# Tuning an antibody Fv against a PilZ domain-containing protein

The starting design is an antibody Fv modelled across the strands and adjoining loops of a PilZ domain-containing protein from Sphingomonadales.

Target: MPNSVFANLDHVMRSRDPSVEQRRAKRHLVDLVSHVTARGQTHGVRVINISALGLMCRSDESLLTGERITIWLPVVKDYAAEIRWAENGRVGMEFLTPVSPRLYDAMMALIPPRQTAW

Starting design: VH: EVQLQQSGPELVQPGASVKISCKTSGYIFAFFSMHWVKQSHGKSLEWIGGISPRNGKTSYKQSFKDKATLTVDKSSSTAYMELNSLTSEDSAVYYCATLWLGYWGQGTLVTVSA VL: DILLTQSPAILSVSPGERVSFSCRASQSIDDNLHWFQQRINGSPRLLIEYTDILLSGIPSRFSGSGSGTDFTLTINSVESEDIADYYCQQSLQKPYTFGSGTKLEIK

This is the structural model for those sequences.
């Protein structure tokens, strides 16, 4: 059965609770501008949160639930994912292969965290 | 650093047209839609429409469909809005914005003389 | 079109006070509600997206809450640099719409 952590991103933000995420995969709030390639076309996304299992981003382009795509991420580069939901400019995706702990740590070291004002 | 640099103020006569430019830098222009917003003096913001730089597809608020024309020039990373048949009710500050990224131009004042 | 009603039109507070801005939607917009700040002679600046997600670089004294039709922007300790107009905006459906704004004044 697919992990429902991304299905619980129904705009009520419950999946952002760190205690809930600790049983599955910890999510990190980030601000990463990147790109997705779908059906041979590349377009921009802004990644809002990420875990070893997947991510949520803003996208102007329509992506289809169930669609397999690649997203560019530091370290792992063009990484395969499947769209789990897409609604109102937000897209949730799950990686076809979870990012290994070593690679995830390396990737997160290069992704800017969401910052408060200085 | 993302910048959306708009063309300067316009003072025009009723019935004329004006074309406002929005030159972008600091991000990949084709990746995100450009939106245009009107702010009349002392009033709220009003969404005019948006355009995808990738394919030129537009969407408009119905009240602006015959007033505004949105275009892009990918080679110069510049978005344009043309307002036609201007009246005093079109006097406002007009912004270009990447709503999904949260960046806005500095605004272009259009004044239609009485 | 989805109407956003902001209240009050003006908030006057002293530095350090907690202030809350209200935005009510004419129909449920789930969490598709965003908050903007506009200082005098400035462009709008996105503060919070999707009800409660603070943008990078925005002070932690800003927060958002709500869902459905009732939304709140809160500044937990107002500073003089917060003097501005504050607008809500919905992105559930086009045409995107903005509230009429709330002006924050510092006494």
């Amino acid at each position: 059965m697919p992990n429902s952590v991304f299905a619980n991103l129904d705009h009520v933000m419950r999946s952002r609770d760190p205690s809930v995420e600790q049983r599955r995969a910890k999510r990190h709030l980030v601000d990463l501008v990147s790109h997705v390639t779908a059906r041979g076309q590349t377009h921009g996304v802004r990644v809002i949160n990420i875990s070893a299992l997947g991510l949520m981003c803003r996208s102007d382009e329509s992506l289809l639930t169930g669609e397999r795509i690649t997203i560019w991420l530091p370290v792992v580069k063009d990484y395969a994912a499947e769209i789990r939901w897409a609604e109102n400019g937000r897209v949730g995706m799950e990686f076809l292969t979870p990012v290994s702990p070593r690679l995830y740590d390396a990737m997160m070291a290069l992704i800017p965290p969401r910052q408060t004002a200085w | 650093e993302v910048q959306l640099q708009q063309s300067g103020p316009e003072l025009v006569q009723p019935g004329a047209s004006v074309k406002i430019s929005c030159k972008t830098s600091g991000y990949i222009f084709a990746f995100f839609s450009m939106h245009w917003v009107k702010q009349s003096h002392g009033k709220s913001l009003e969404w005019i429409g948006g355009i995808s730089p990738r394919n030129g597809k537009t969407s408009y608020k119905q009240s602006f469909k015959d007033k505004a024309t949105l275009t892009v020039d990918k080679s110069s990373s510049t978005a344009y809005m043309e307002l036609n048949s201007l009246t005093s009710e079109d006097s406002a500050v007009y912004y270009c914005a990447t709503l999904w990224l949260g960046y806005w131009g500095q605004g272009t004042l259009v004044t239609v003389s009485a | 079109d989805i109407l956003l009603t902001q209240s009050p039109a003006i908030l006057s507070v002293s530095p350090g006070e907690r202030v809350s801005f209200s935005c009510r939607a004419s129909q449920s917009i789930d969490d598709n509600l965003h908050w903007f700040q506009q200082r005098i002679n400035g462009s709008p600046r996105l503060l919070i997206e999707y009800t409660d997600i603070l943008l990078s670089g925005i002070p932690s004294r800003f927060s958002g809450s709500g869902s459905g039709t009732d939304f709140t922007l809160t500044i937990n300790s107002v500073e003089s640099e917060d003097i501005a107009d504050y607008y809500c905006q919905q992105s559930l459906q086009k045409p995107y719409t903005f509230g009429s704004g709330t002006k924050l004044e510092i006494k």

Numbering is sequential along each chain, not by an antibody scheme. All structures and binding outcomes here are predictions, with no experiments behind them.

Heavy-chain Phe31 and Phe32 lie on the target strands around Val33, His35 and Gly44, while heavy-chain Trp100 rests against target Arg58 and Asp60. Light-chain Glu49 pairs with target Arg46, Arg58 and Arg114, and light-chain Asp31 with target Arg90.

## Step 1: heavy-chain Ala30→Thr

The Ala30→Thr variant looks like a better binder than the start in the prediction, and becomes the running best. Neither residue makes steady contact with the target. Elsewhere, light-chain Ser56 gains a hydrogen bond to target Asp31, while heavy-chain Leu101 leaves target Arg46 and light-chain Glu49 leaves target Arg58. These shifts don't clearly explain the gain.

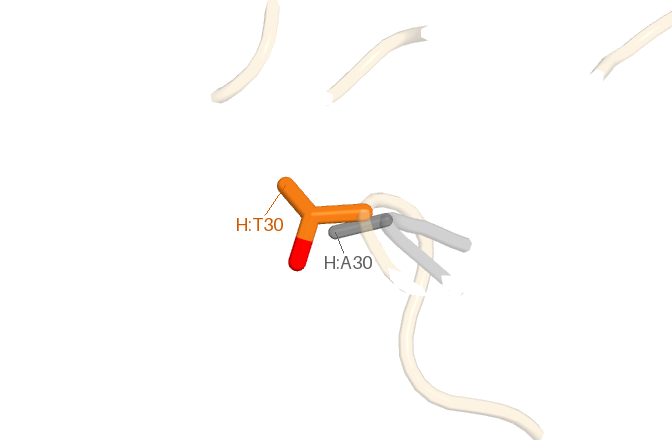
Heavy-chain Ala30→Thr, old side chain gray and new orange, with no target residue (blue in close-ups) near enough to draw. In every panel, a dashed line is a polar contact in that particular model; the text goes by what most predictions agree on, which may be fewer bonds.

## Step 2: light-chain Asn32→Asp

Basically, Asn32→Asp pushes predicted binding downward. A hydrogen bond to target Arg90 becomes a salt bridge, which sounds attractive. However, light-chain Asp30 and Asp31 are next door, so another acid may crowd too much negative charge into one loop.

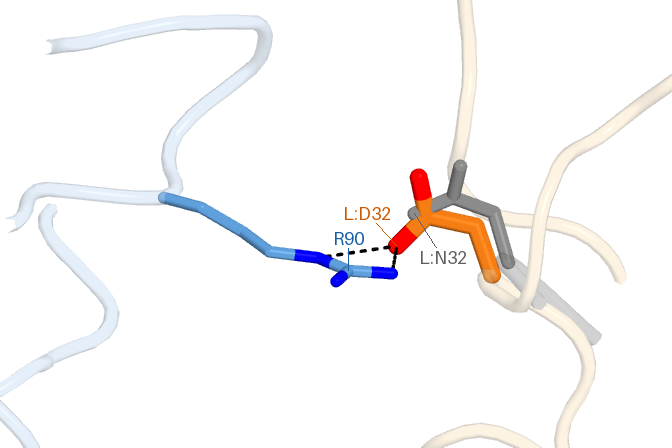
Light-chain Asn32→Asp beside target Arg90.

## Step 3: heavy-chain Phe32→Ala

The Phe32→Ala variant is a weaker predicted binder than the running best. The ring covers target Val33, Gly44 and Val45, whereas alanine only grazes target Asp60. New polar contacts elsewhere apparently cannot replace that hydrophobic packing.

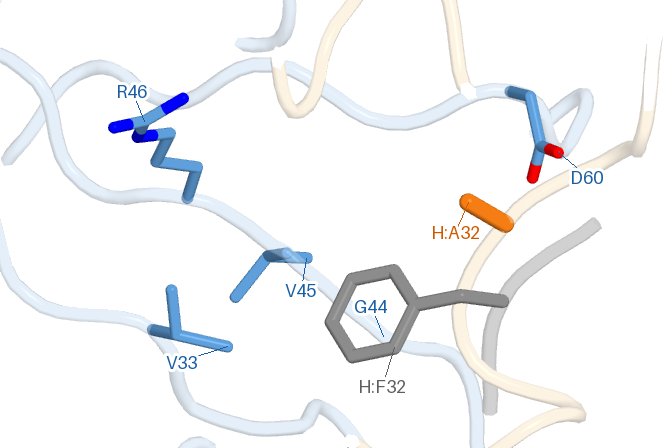
Heavy-chain Phe32→Ala with target Val33, Gly44, Val45 and Asp60.

## Step 4: light-chain Leu92→Phe

As modelled, Leu92→Phe looks neither better nor worse than the running best, so leucine stays. Leucine hardly reaches target Asn88, while the variant makes a backbone hydrogen bond to it. Light-chain Ser56 loses its hydrogen bond to target Asp31, so gains and losses may cancel.

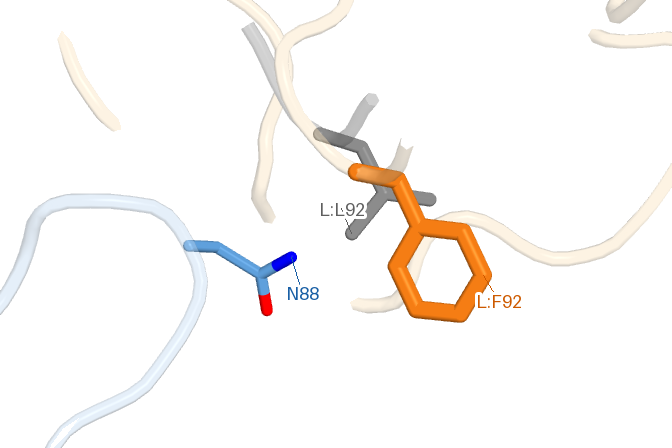
Light-chain Leu92→Phe beside target Asn88.

## Step 5: heavy-chain Phe31→Ile

Phe31→Ile pushes predicted binding sharply downward. Phenylalanine lies against target His35, Thr42, His43 and Gly44, with a backbone-to-backbone hydrogen bond to that glycine. The isoleucine variant cannot be placed reliably. A branched side chain plausibly fits this surface less well than a flat ring.

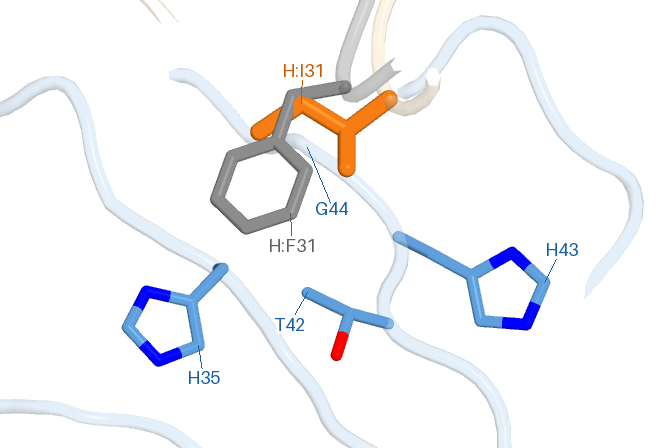
Heavy-chain Phe31→Ile with target His35, Thr42, His43 and Gly44.

## Step 6: light-chain Glu49→His

The Glu49→His variant is predicted to be a far weaker binder than the running best. Glutamate bridges target Arg46 and Arg114, and with histidine no dependable pose emerges. Histidine is mostly neutral, so lost charge pairing is the likely cause.

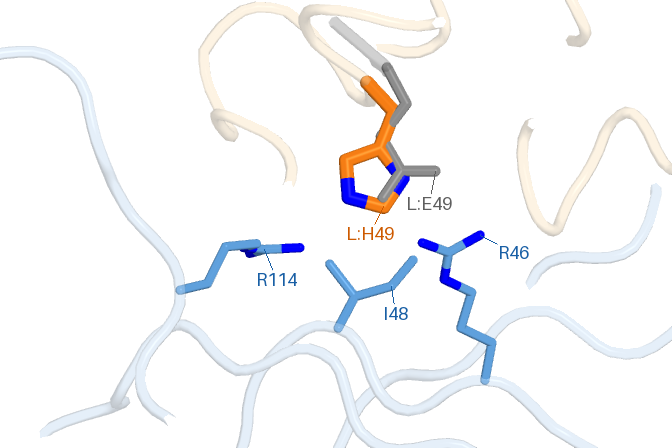
Light-chain Glu49→His with target Arg46, Ile48 and Arg114.

## Step 7: light-chain Asp31→Tyr

The Asp31→Tyr variant looks like a much worse binder in the model. Tyrosine leans on target Arg90 and hydrogen-bonds to it, but aspartate's salt bridge is gone. This suggests that the charge matters here more than contact alone.

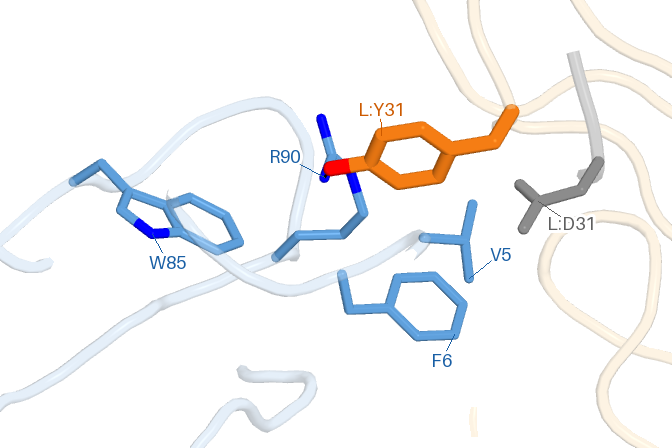
Light-chain Asp31→Tyr with target Val5, Phe6, Trp85 and Arg90.

## Step 8: heavy-chain Phe32→Met

Phe32→Met drives computed binding steeply down. The variant has no trustworthy pose to compare with the ring's packing on target Val33, Gly44 and Val45. Together with alanine, it suggests that this site needs the ring's shape as well as a nonpolar side chain.

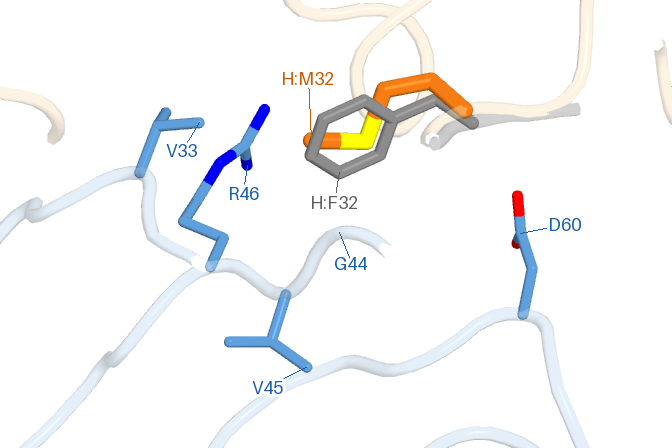
Heavy-chain Phe32→Met with target Val33, Gly44 and Val45.

## Step 9: heavy-chain Phe31→Tyr

The Phe31→Tyr variant is essentially no different from the running best in predicted binding, and is not kept. Tyrosine preserves the packing on target His35, Thr42, His43 and Gly44, plus the backbone hydrogen bond. The ring seems to do the work, with the hydroxyl merely tolerated.

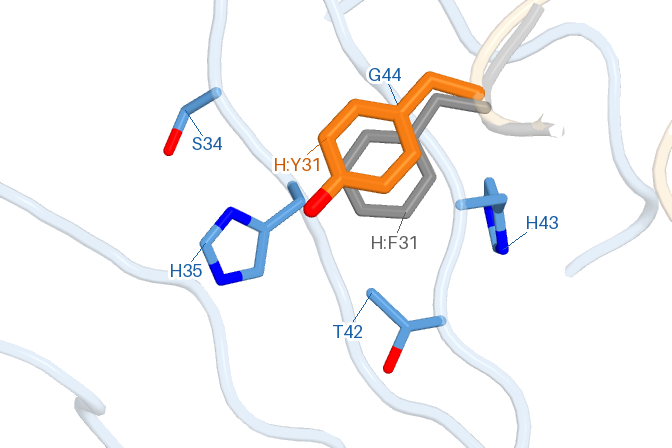
Heavy-chain Phe31→Tyr with target His35, Thr42, His43 and Gly44.

## Step 10: light-chain Asn32→Thr

The Asn32→Thr variant looks like a better binder in the model, and the substitution joins heavy-chain Thr30 in the running best. The position gives up its hydrogen bond to target Arg90 and settles against target Asn88.

Heavy-chain Trp100 gains contact with target Gly89, and hydrogen bonds form from heavy-chain Leu101 to target Arg46 and from light-chain His34 to target Arg58. Losses include the bridge from light-chain Glu49 to target Arg46. A compact, neutral residue may let the interface seat better than asparagine or aspartate does.

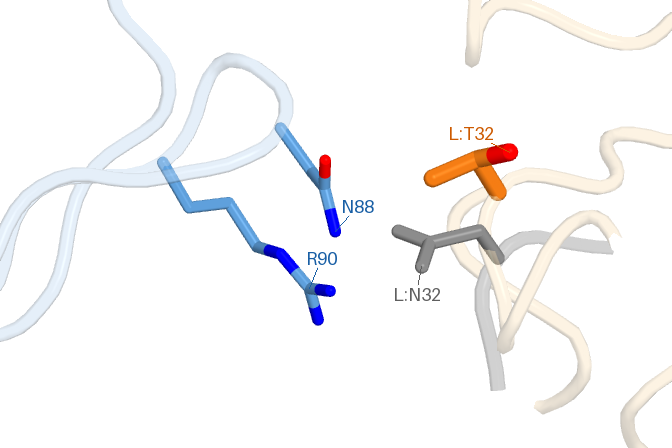
Light-chain Asn32→Thr with target Asn88 and Arg90.

## Step 11: light-chain Leu55→Ile

Basically, Leu55→Ile lowers predicted binding. Leucine rests on target Arg46, while isoleucine only brushes it and target Arg114. Nearby light-chain hydrogen bonds to target Arg114, Asp31 and Trp118 also disappear, so branching closer to the backbone may unsettle this whole stretch.

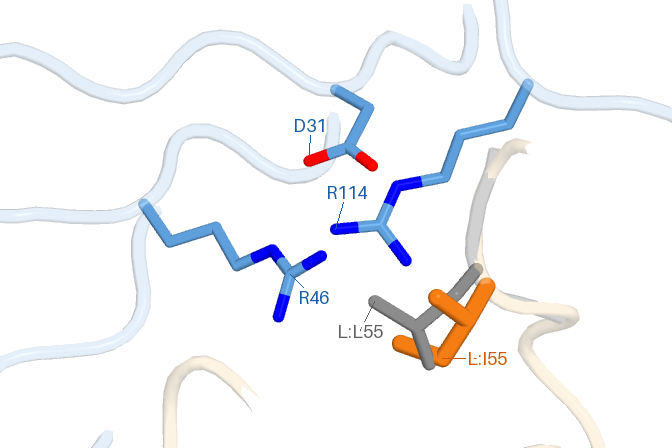
Light-chain Leu55→Ile with target Asp31, Arg46 and Arg114.

## Step 12: heavy-chain Leu99→Ile

The Leu99→Ile variant is a stronger predicted binder than the running best, and replaces it. Leucine has no steady contact, but isoleucine reaches target Val33. Neighbouring heavy-chain Trp100 gains packing on target Val45 and Arg46, while losing its backbone hydrogen bond to that arginine and its contact with target Gly89. Better nonpolar fit probably outweighs the losses.

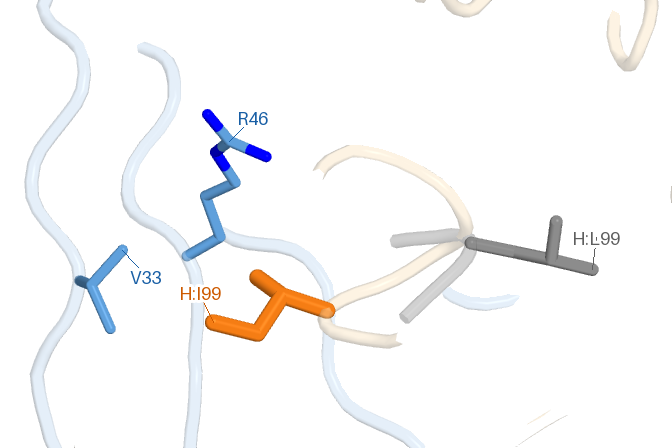
Heavy-chain Leu99→Ile with target Val33 and Arg46, the old binder laid onto the new pose.

## Step 13: light-chain His34→Tyr

The His34→Tyr variant looks like a worse binder in the prediction. Histidine only skims target Arg58, whereas tyrosine presses against it. That added contact does not explain the decline.

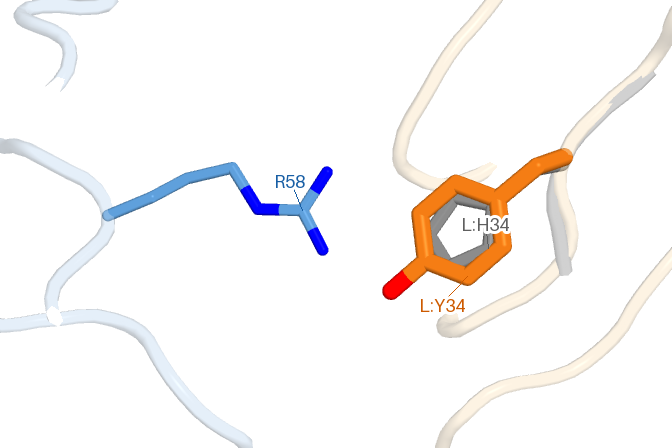
Light-chain His34→Tyr beside target Arg58.

## Step 14: light-chain Tyr50→Phe

Tyr50→Phe leaves predicted binding about where it is, so tyrosine stays. Both rings lie against target Arg58 and Arg90. Phenylalanine loses the hydrogen bond to the backbone of target Asn88 but picks up target Ile48, suggesting that the hydroxyl is dispensable.

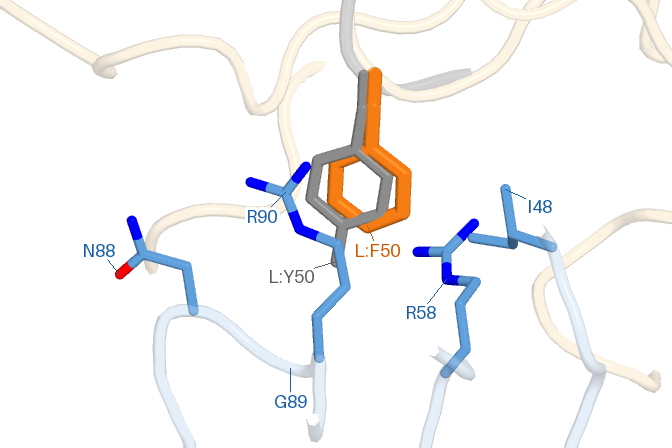
Light-chain Tyr50→Phe with target Ile48, Arg58, Asn88 and Arg90.

## Step 15: light-chain Tyr50→Lys

The Tyr50→Lys variant is computed to be a far weaker binder than the running best. No reliable pose is found. Lysine removes the ring from target Arg58 and Arg90 and brings a positive charge that they would probably repel.

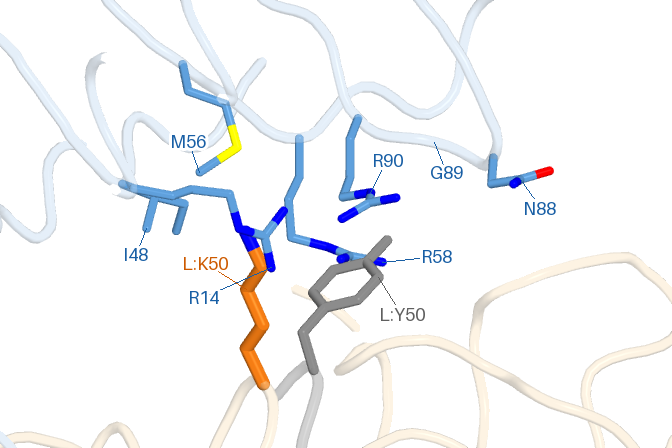
Light-chain Tyr50→Lys with target Ile48, Arg58, Asn88 and Arg90.

## Step 16: light-chain Glu49→Asp

The Glu49→Asp variant looks like a much worse binder as modelled. In the running best, glutamate now bridges target Arg58 and Arg114, but aspartate holds only the former. Light-chain hydrogen bonds to target Asp31 and Trp118 are lost too. The charge is unchanged, so the shorter reach is the likely problem.

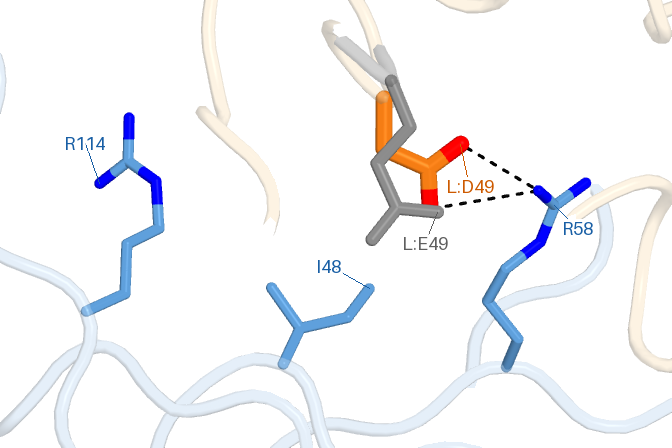
Light-chain Glu49→Asp with target Ile48, Arg58 and Arg114.

## Step 17: light-chain Ser56→Asn

Ser56→Asn pushes expected binding downward. Serine hydrogen-bonds to target Asp31 through both backbone and side chain. Asparagine still touches that residue but bonds instead to the backbone of target Pro113 and Gln115, apparently a poorer arrangement.

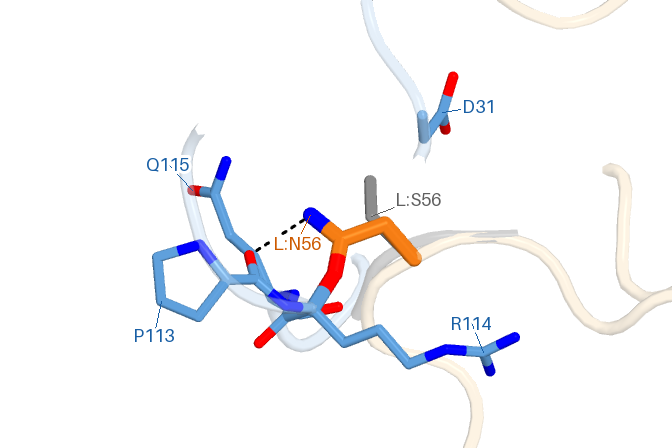
Light-chain Ser56→Asn with target Asp31, Pro113, Arg114 and Gln115.

## Heavy-chain Ala30→Thr/Leu99→Ile with light-chain Asn32→Thr

The overall best design carries these three substitutions and is predicted to bind far better than the start, with a confidently modelled interface.

Final design: VH: EVQLQQSGPELVQPGASVKISCKTSGYIFTFFSMHWVKQSHGKSLEWIGGISPRNGKTSYKQSFKDKATLTVDKSSSTAYMELNSLTSEDSAVYYCATIWLGYWGQGTLVTVSA VL: DILLTQSPAILSVSPGERVSFSCRASQSIDDTLHWFQQRINGSPRLLIEYTDILLSGIPSRFSGSGSGTDFTLTINSVESEDIADYYCQQSLQKPYTFGSGTKLEIK

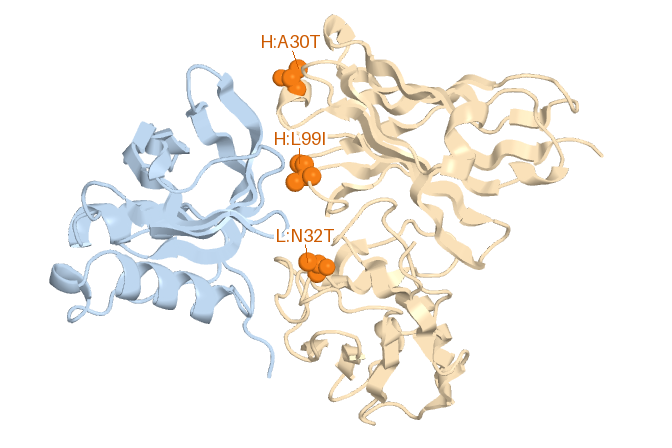
The final complex, target pale blue and binder pale orange, with side chains that differ from the start as orange spheres.

## What this target wants

On the heavy chain, the predictions favor aromatic rings against the target's strands: Phe or Tyr at 31 and Phe at 32. Ile99 extends that packing beside Trp100, which makes broad contact but is never varied. Thr30 helps for no evident reason.

On the light chain, they favor acids and a ring facing the target's arginines: Asp31, the full reach of Glu49, and Tyr or Phe at 50. Thr32, His34, Leu55 and Ser56 are the preferred supporting residues among those tried.

The predictions argue against removing those rings or acids, adding an acid at light-chain 32, or placing lysine among the target's arginines. They also call for care with conservative swaps: Leu→Ile is favored at heavy-chain 99, where it adds packing, and disfavored at light-chain 55, where it loosens it.